# Nanobody mutations at a methionine-bearing loop of NapF

A loop methionine marks the site where a nanobody is modelled against NapF, a ferredoxin-type protein from Escherichia coli O157:H7. All structures here, and the effects of all mutations, are computed rather than measured.

Target sequence: MKIDASRRGILTGRWRKASNGIRPPWSGDESHFLTHCTRCDACINACENNILQRGAGGYPSVNFKNNECSFCYACAQACPESLFSPRHTRAWDLQFTIGDACLAYQSVECRRCQDSCEPMAIIFRPTLSGIYQPQLNSQLCNGCGACAASCPVSAITAEYLHAH

Starting nanobody: EVQLVESGGGLVQPGGSLRLSCAASGRTFDILLSAWYRQAPGKGRELVAGITSDGFTRYADSVKGRFTISRDNAKNTLYLQMNSLRPEDTAVYYCAATTEEDAARRRRGGPPYDYWGQGTLVTVSS

Co-folded model of the target and the binder:
Amino acid sequence: MKIDASRRGILTGRWRKASNGIRPPWSGDESHFLTHCTRCDACINACENNILQRGAGGYPSVNFKNNECSFCYACAQACPESLFSPRHTRAWDLQFTIGDACLAYQSVECRRCQDSCEPMAIIFRPTLSGIYQPQLNSQLCNGCGACAASCPVSAITAEYLHAH
Amino acid sequence: EVQLVESGGGLVQPGGSLRLSCAASGRTFDILLSAWYRQAPGKGRELVAGITSDGFTRYADSVKGRFTISRDNAKNTLYLQMNSLRPEDTAVYYCAATTEEDAARRRRGGPPYDYWGQGTLVTVSS
Repeated sequence: MKIDASRRGILTGRWRKASNGIRPPWSGDESHFLTHCTRCDACINACENNILQRGAGGYPSVNFKNNECSFCYACAQACPESLFSPRHTRAWDLQFTIGDACLAYQSVECRRCQDSCEPMAIIFRPTLSGIYQPQLNSQLCNGCGACAASCPVSAITAEYLHAH
Repeated sequence: EVQLVESGGGLVQPGGSLRLSCAASGRTFDILLSAWYRQAPGKGRELVAGITSDGFTRYADSVKGRFTISRDNAKNTLYLQMNSLRPEDTAVYYCAATTEEDAARRRRGGPPYDYWGQGTLVTVSS
């Protein structure tokens, strides 16, 4: 019987939307985190840079619109359920993408993402036409989100590098 | 592993100059990114300047035009030339670096530099 599959589809619509968000750093496996998170807001309230908010389903979600992750570990320390992985492990697996709204792709002078990128993962380099455009070096990127926060047209988005 | 040792700190009068050195040893061929940070008393550590392996440089707004970062690959040494020093430049200066291997391993979660020196004190006082 597939009753649960049909109802799971209806019920997981909200759960699926929650799972489309970005969890706090060090959250580990998405399914495990969402299953055990009590939605108490402790991690949200602890975030030094105020990038955590209550997202869909009441689960904590990252918003890089106004600020970056400083990797301070405060959100993990605040969790009463101890759901977060140790500080020395990888915090998350985010990929940042510079989209078509980027002013440099419109030949408008803008260097904000380069200027905000502490690990120098975003550098403007000449193209064949001689116009400088941003290039993101994923090897240097530490996943902090400063580039997304600094972008005046919100052209930079984050997603998990690996879907699992 | 990379080891970093800073030198060249000291007492200097406002308007003076100082050159910091950071000697790197170990797996230095793999360094992708090097930087100088500073930490003033009672404050957090802040980026001063950075340089990539292919020579692109970046500076904090507070030091642009006064400080120059450079690297001597033959000596495995990072430099910070500090000119027109001000009392607010007083801090412990730290050399930092990351390698290609460590950056790839940490790429998506953590502070951007894996190796740090012990620091060298710069005091700017009349």

Numbering is sequential along each chain. Initially, the binder's L33 (CDR1) and T52, F56 and R58 (CDR2) surround target M120. Framework Y37 hydrogen-bonds to target E118, while the CDR3 backbone bonds to target W92 and N142. Each design mutates the incumbent, the best binder so far.

## R108V, G109D and P111L

Once R108V, G109D and P111L enter CDR3, the nanobody becomes a weaker predicted binder. Backbone hydrogen bonds from R108 and G109 to target W92 and N142 disappear, V108 and L111 only graze NapF, and the pose shifts, separating binder Y37 from target E118. An altered loop shape may be responsible. The starting design stays.

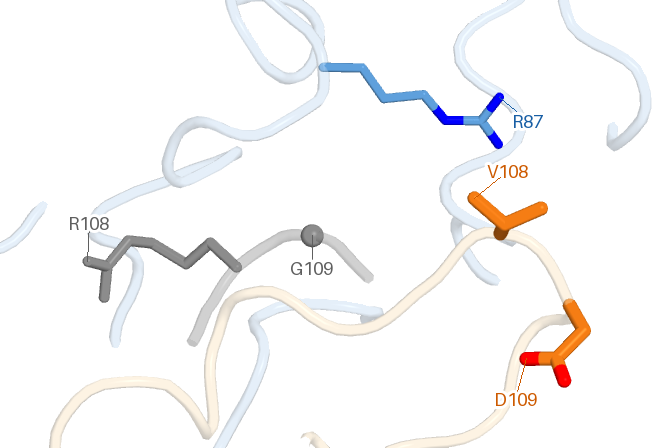
R108V and G109D near target R87, with the old binder overlaid on the new pose (old side chains gray, new orange, target blue). Here and below, any dashes link polar atoms that lie close in one sampled model; the description keeps to bonds found in a majority of the models.

## R107Q, G109Y and P111I

Compared with the incumbent, the binder carrying R107Q, G109Y and P111I shows a large loss of predicted affinity. These CDR3 mutations leave no reliable pose and are dropped. G109 previously bonded to the backbone of target N142, an approach that may need glycine's small size, although its role is not isolated.

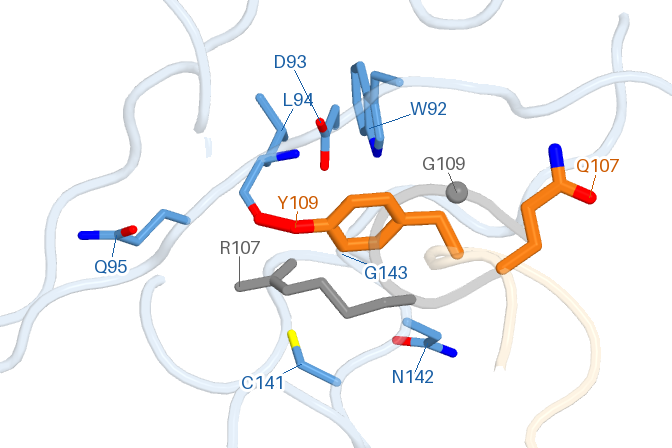
G109Y and R107Q, with target W92, D93 and N142.

## F56L

The F56L variant shows improved predicted binding and becomes the incumbent. The smaller CDR2 side chain keeps hydrophobic contact with target M120 and I123 but leaves Q114. Binder D54 loses its salt bridge to target R125, while CDR3 gains packing against target C141 and F71 and a backbone bond from G110 to target N142. The benefit may arise from these distant adjustments.

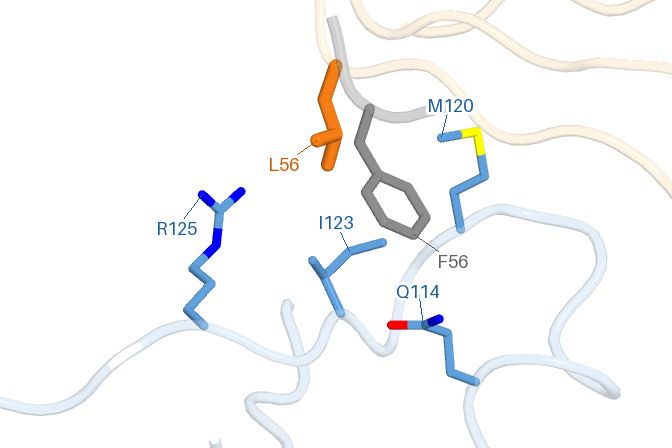
F56L, with target Q114, M120, I123 and R125.

## T52R

For binding to NapF, T52R is predicted to be beneficial. Threonine at this CDR2 position simply rests against target M120. Arginine keeps that contact, hydrogen-bonds to the methionine's backbone and reaches target L140, suggesting that a long side chain with a donor tip suits this spot. The mutation is carried forward.

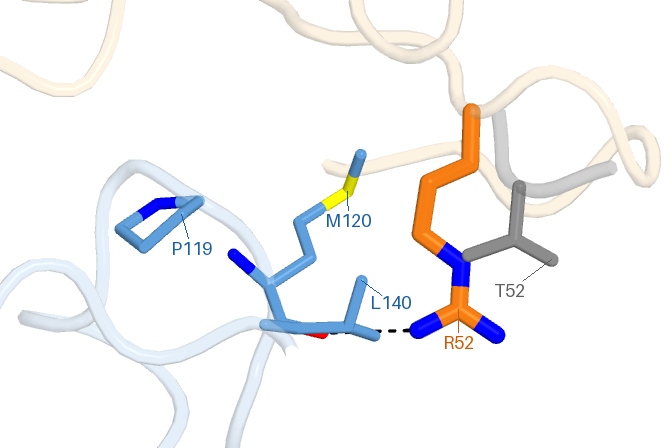
T52R, with target P119, M120 and L140.

## P112T

The P112T variant is expected to bind NapF about as tightly as the incumbent. Proline in CDR3 lies against target P119 and N142; threonine keeps the former contact and hydrogen-bonds to target E118 and N142. Binder R108, however, loses its salt bridge to target D93 and its backbone bond to target L94, perhaps cancelling the gain. Proline stays.

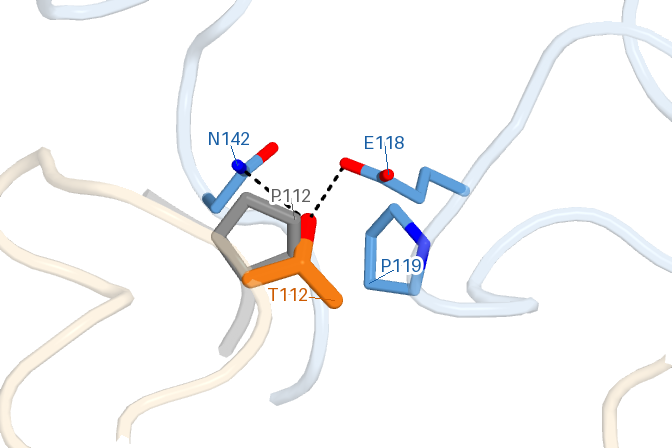
P112T, with target E118, P119 and N142.

## R52V, R58M and R108T

Once R52V, R58M and R108T are introduced, predicted binding becomes far weaker. In the incumbent, these arginines hydrogen-bond to the target backbone at M120, D115, C117 and S138, and R108 pairs with target D93. The shorter, uncharged replacements probably cannot reproduce this network, though no dependable pose shows which loss matters. The arginines are retained.

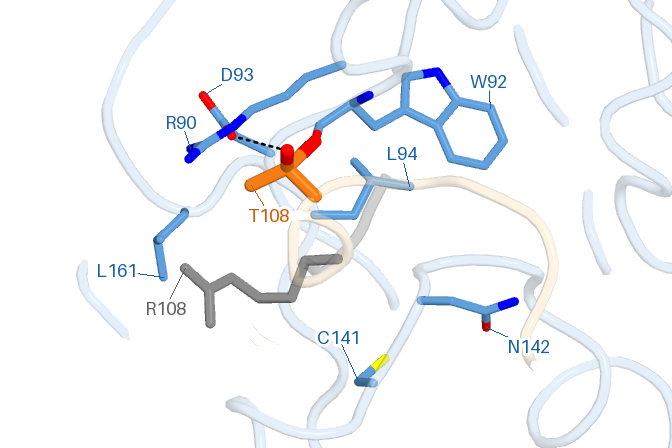
R108T, with target R90, D93, L94 and C141.

## S53N, L56F and E100A

Compared with the incumbent, the binder carrying S53N, L56F and E100A gains predicted affinity, and all three mutations are kept. By now L56 only brushes target M120 and I123, whereas the restored phenylalanine packs against both. Binder positions 53 (CDR2) and 100 (CDR3) make no persistent contact before or after. Better packing may contribute, but leucine ranked higher before R52 arrived, and no single mutation can take the credit.

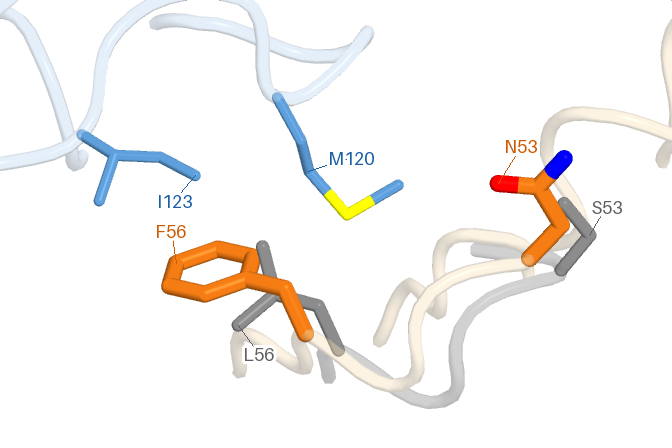
L56F and S53N, with target M120 and I123.

## R107N

The R107N variant shows essentially unchanged predicted binding. This CDR3 arginine lies along target S138 and Q139 and hydrogen-bonds to the latter, while asparagine makes only glancing contacts. Neighbouring R108 gains a hydrogen bond to target S138, which may compensate. The incumbent stands.

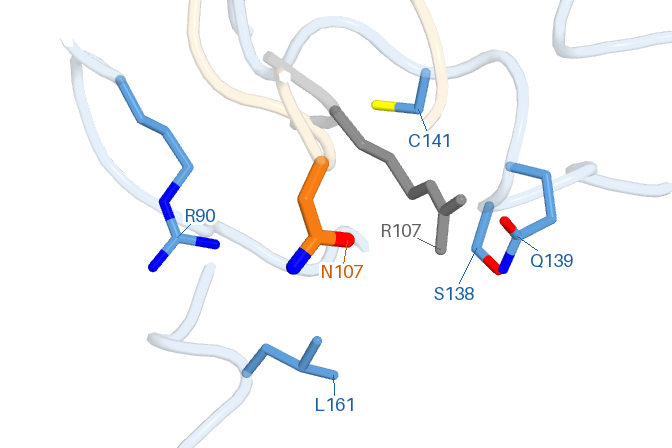
R107N, with target R90, S138, Q139 and L161.

## R58H, R106W and R108Y

For modelled binding, the combination of R58H, R106W and R108Y is detrimental. In CDR2, H58 keeps the bond to the backbone of target D115 but loses that to C117. In CDR3, W106 remains peripheral, and Y108 still packs against target L94 and C141 but lacks their backbone bonds and the D93 salt bridge. These polar losses plausibly explain the decline, and the design is set aside.

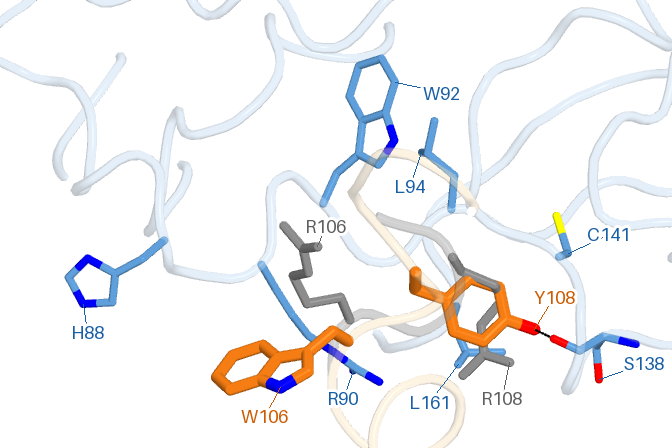
R108Y and R106W, with target R90, L94, S138 and C141.

## L33Y

The complex with the L33Y variant is computed to be about as tight as the incumbent's. Either CDR1 side chain covers target P119 and M120, so the ring appears to fit without adding much. Leucine is retained.

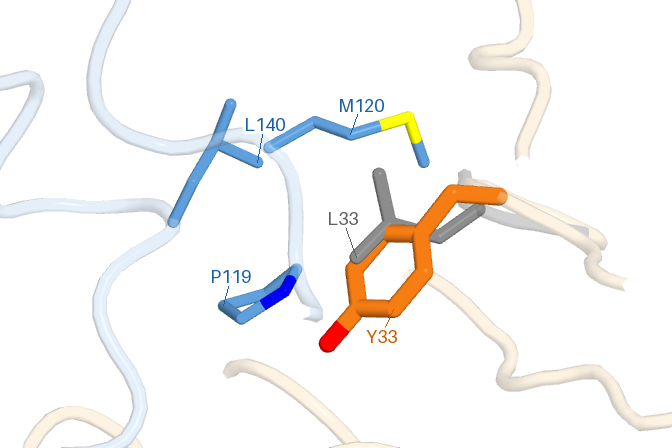
L33Y, with target P119, M120 and L140.

## R107S

With R107S in CDR3, the nanobody is predicted to bind neither appreciably more tightly nor more weakly. Serine trades arginine's packing and its bond to target Q139 for a hydrogen bond to the backbone of target S138. As with asparagine, the long cationic side chain seems dispensable. The incumbent remains.

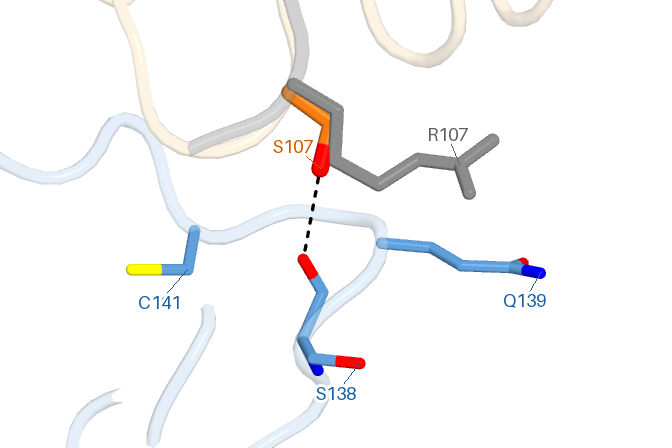
R107S, with target S138, Q139 and C141.

## F56Q, P112S and Y113R

Relative to the incumbent, the binder carrying F56Q, P112S and Y113R shows a steep fall in predicted affinity and is discarded. Beforehand, F56 covers target M120 and I123, P112 sits against target E118, P119 and N142, and Y113 bonds to the E118 backbone. More polar replacements in CDR2 and CDR3 may remove useful packing surface, but the new pose is too uncertain to tell.

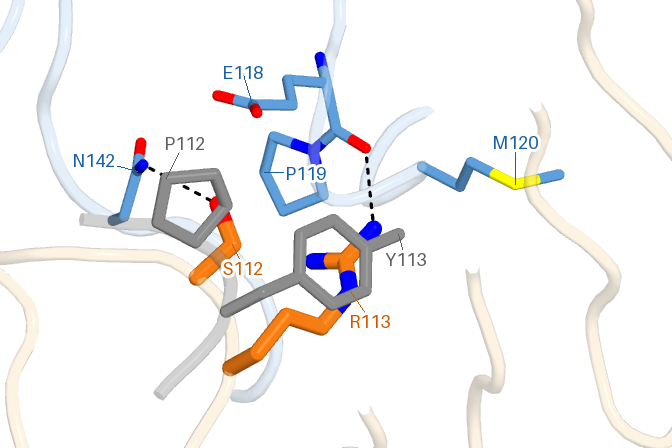
P112S and Y113R, with target E118, P119, M120 and N142.

## L32V

The L32V variant shows about the same computed binding. The shorter CDR1 side chain nearly loses leucine's contact with target L140, but binder L33 picks up that residue, possibly offsetting the loss. The mutation is not kept.

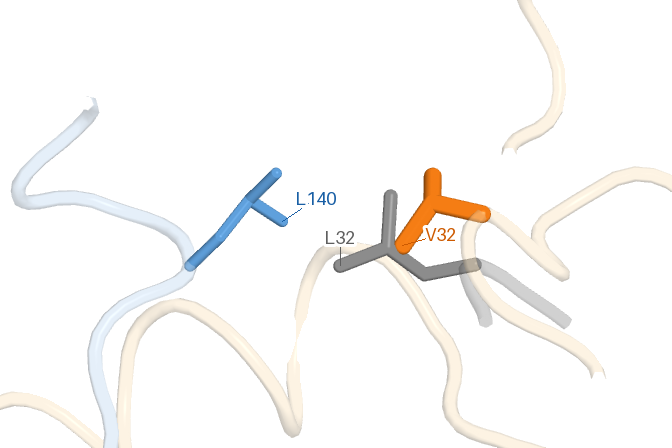
L32V, with target L140.

## G50Y, R52L and P111H

Together, G50Y, R52L and P111H are predicted to be strongly detrimental to binding. In CDR2, tyrosine may crowd target M120, which G50 only skims, and a leucine side chain cannot supply R52's hydrogen bond. In CDR3, histidine replaces a proline resting on target F71. Without a trustworthy pose these explanations remain tentative, and the incumbent stands.

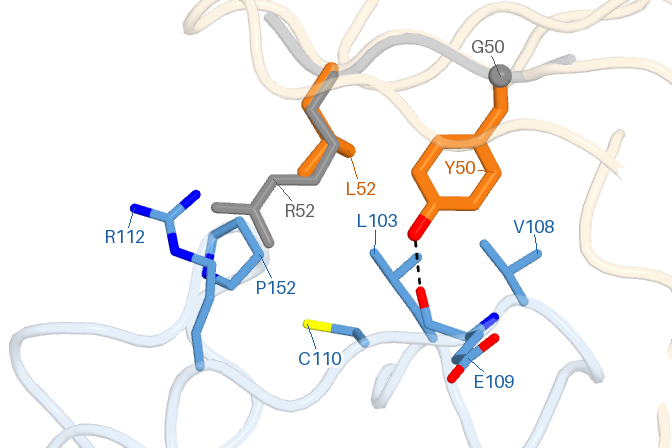
R52L and G50Y, with the old binder overlaid on the new pose and target L103, V108, E109, C110, R112 and P152.

## The resulting design: T52R, S53N and E100A

The best design carries T52R, S53N and E100A, with position 56 back at phenylalanine. It is predicted to bind far better than the starting nanobody, and its interface is modelled with confidence.

Final sequence: EVQLVESGGGLVQPGGSLRLSCAASGRTFDILLSAWYRQAPGKGRELVAGIRNDGFTRYADSVKGRFTISRDNAKNTLYLQMNSLRPEDTAVYYCAATTAEDAARRRRGGPPYDYWGQGTLVTVSS

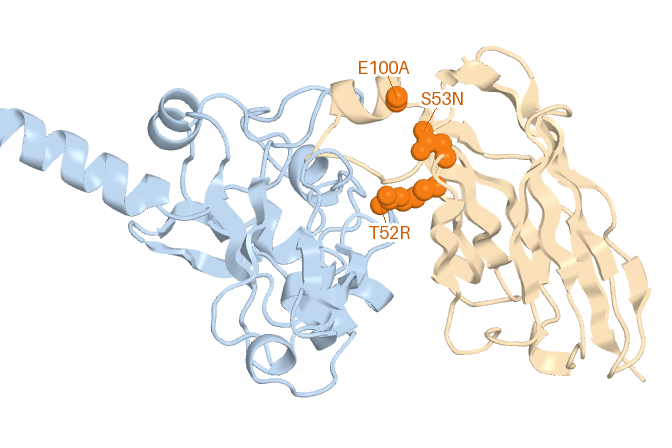
The final complex, with NapF pale blue, the binder pale orange and the side chains changed by T52R, S53N and E100A as orange spheres.

## What NapF wants from a binder

The predictions favor hydrophobic cover around target M120, edged by hydrogen-bond donors that reach the target backbone. On the binder, this means leucine or tyrosine at 33, phenylalanine or leucine at 56, and arginine at 52 and 58. Among the arginines, only R52 has a benefit isolated by a single mutation. Binder Y37 and Y113 add hydrogen bonds to target E118.

In CDR3, the favored arrangement has R108 paired with target D93, glycines at 109 and 110 bonded to target N142, and proline at 111. Binder position 107 tolerates smaller polar residues, 112 accepts threonine and 32 accepts valine, all without predicted gain. The changes to avoid, each seen only in combination, are removing the arginines at 52, 58 or 108, enlarging G50 or G109, replacing P111, and exchanging F56 and Y113 for strongly polar side chains.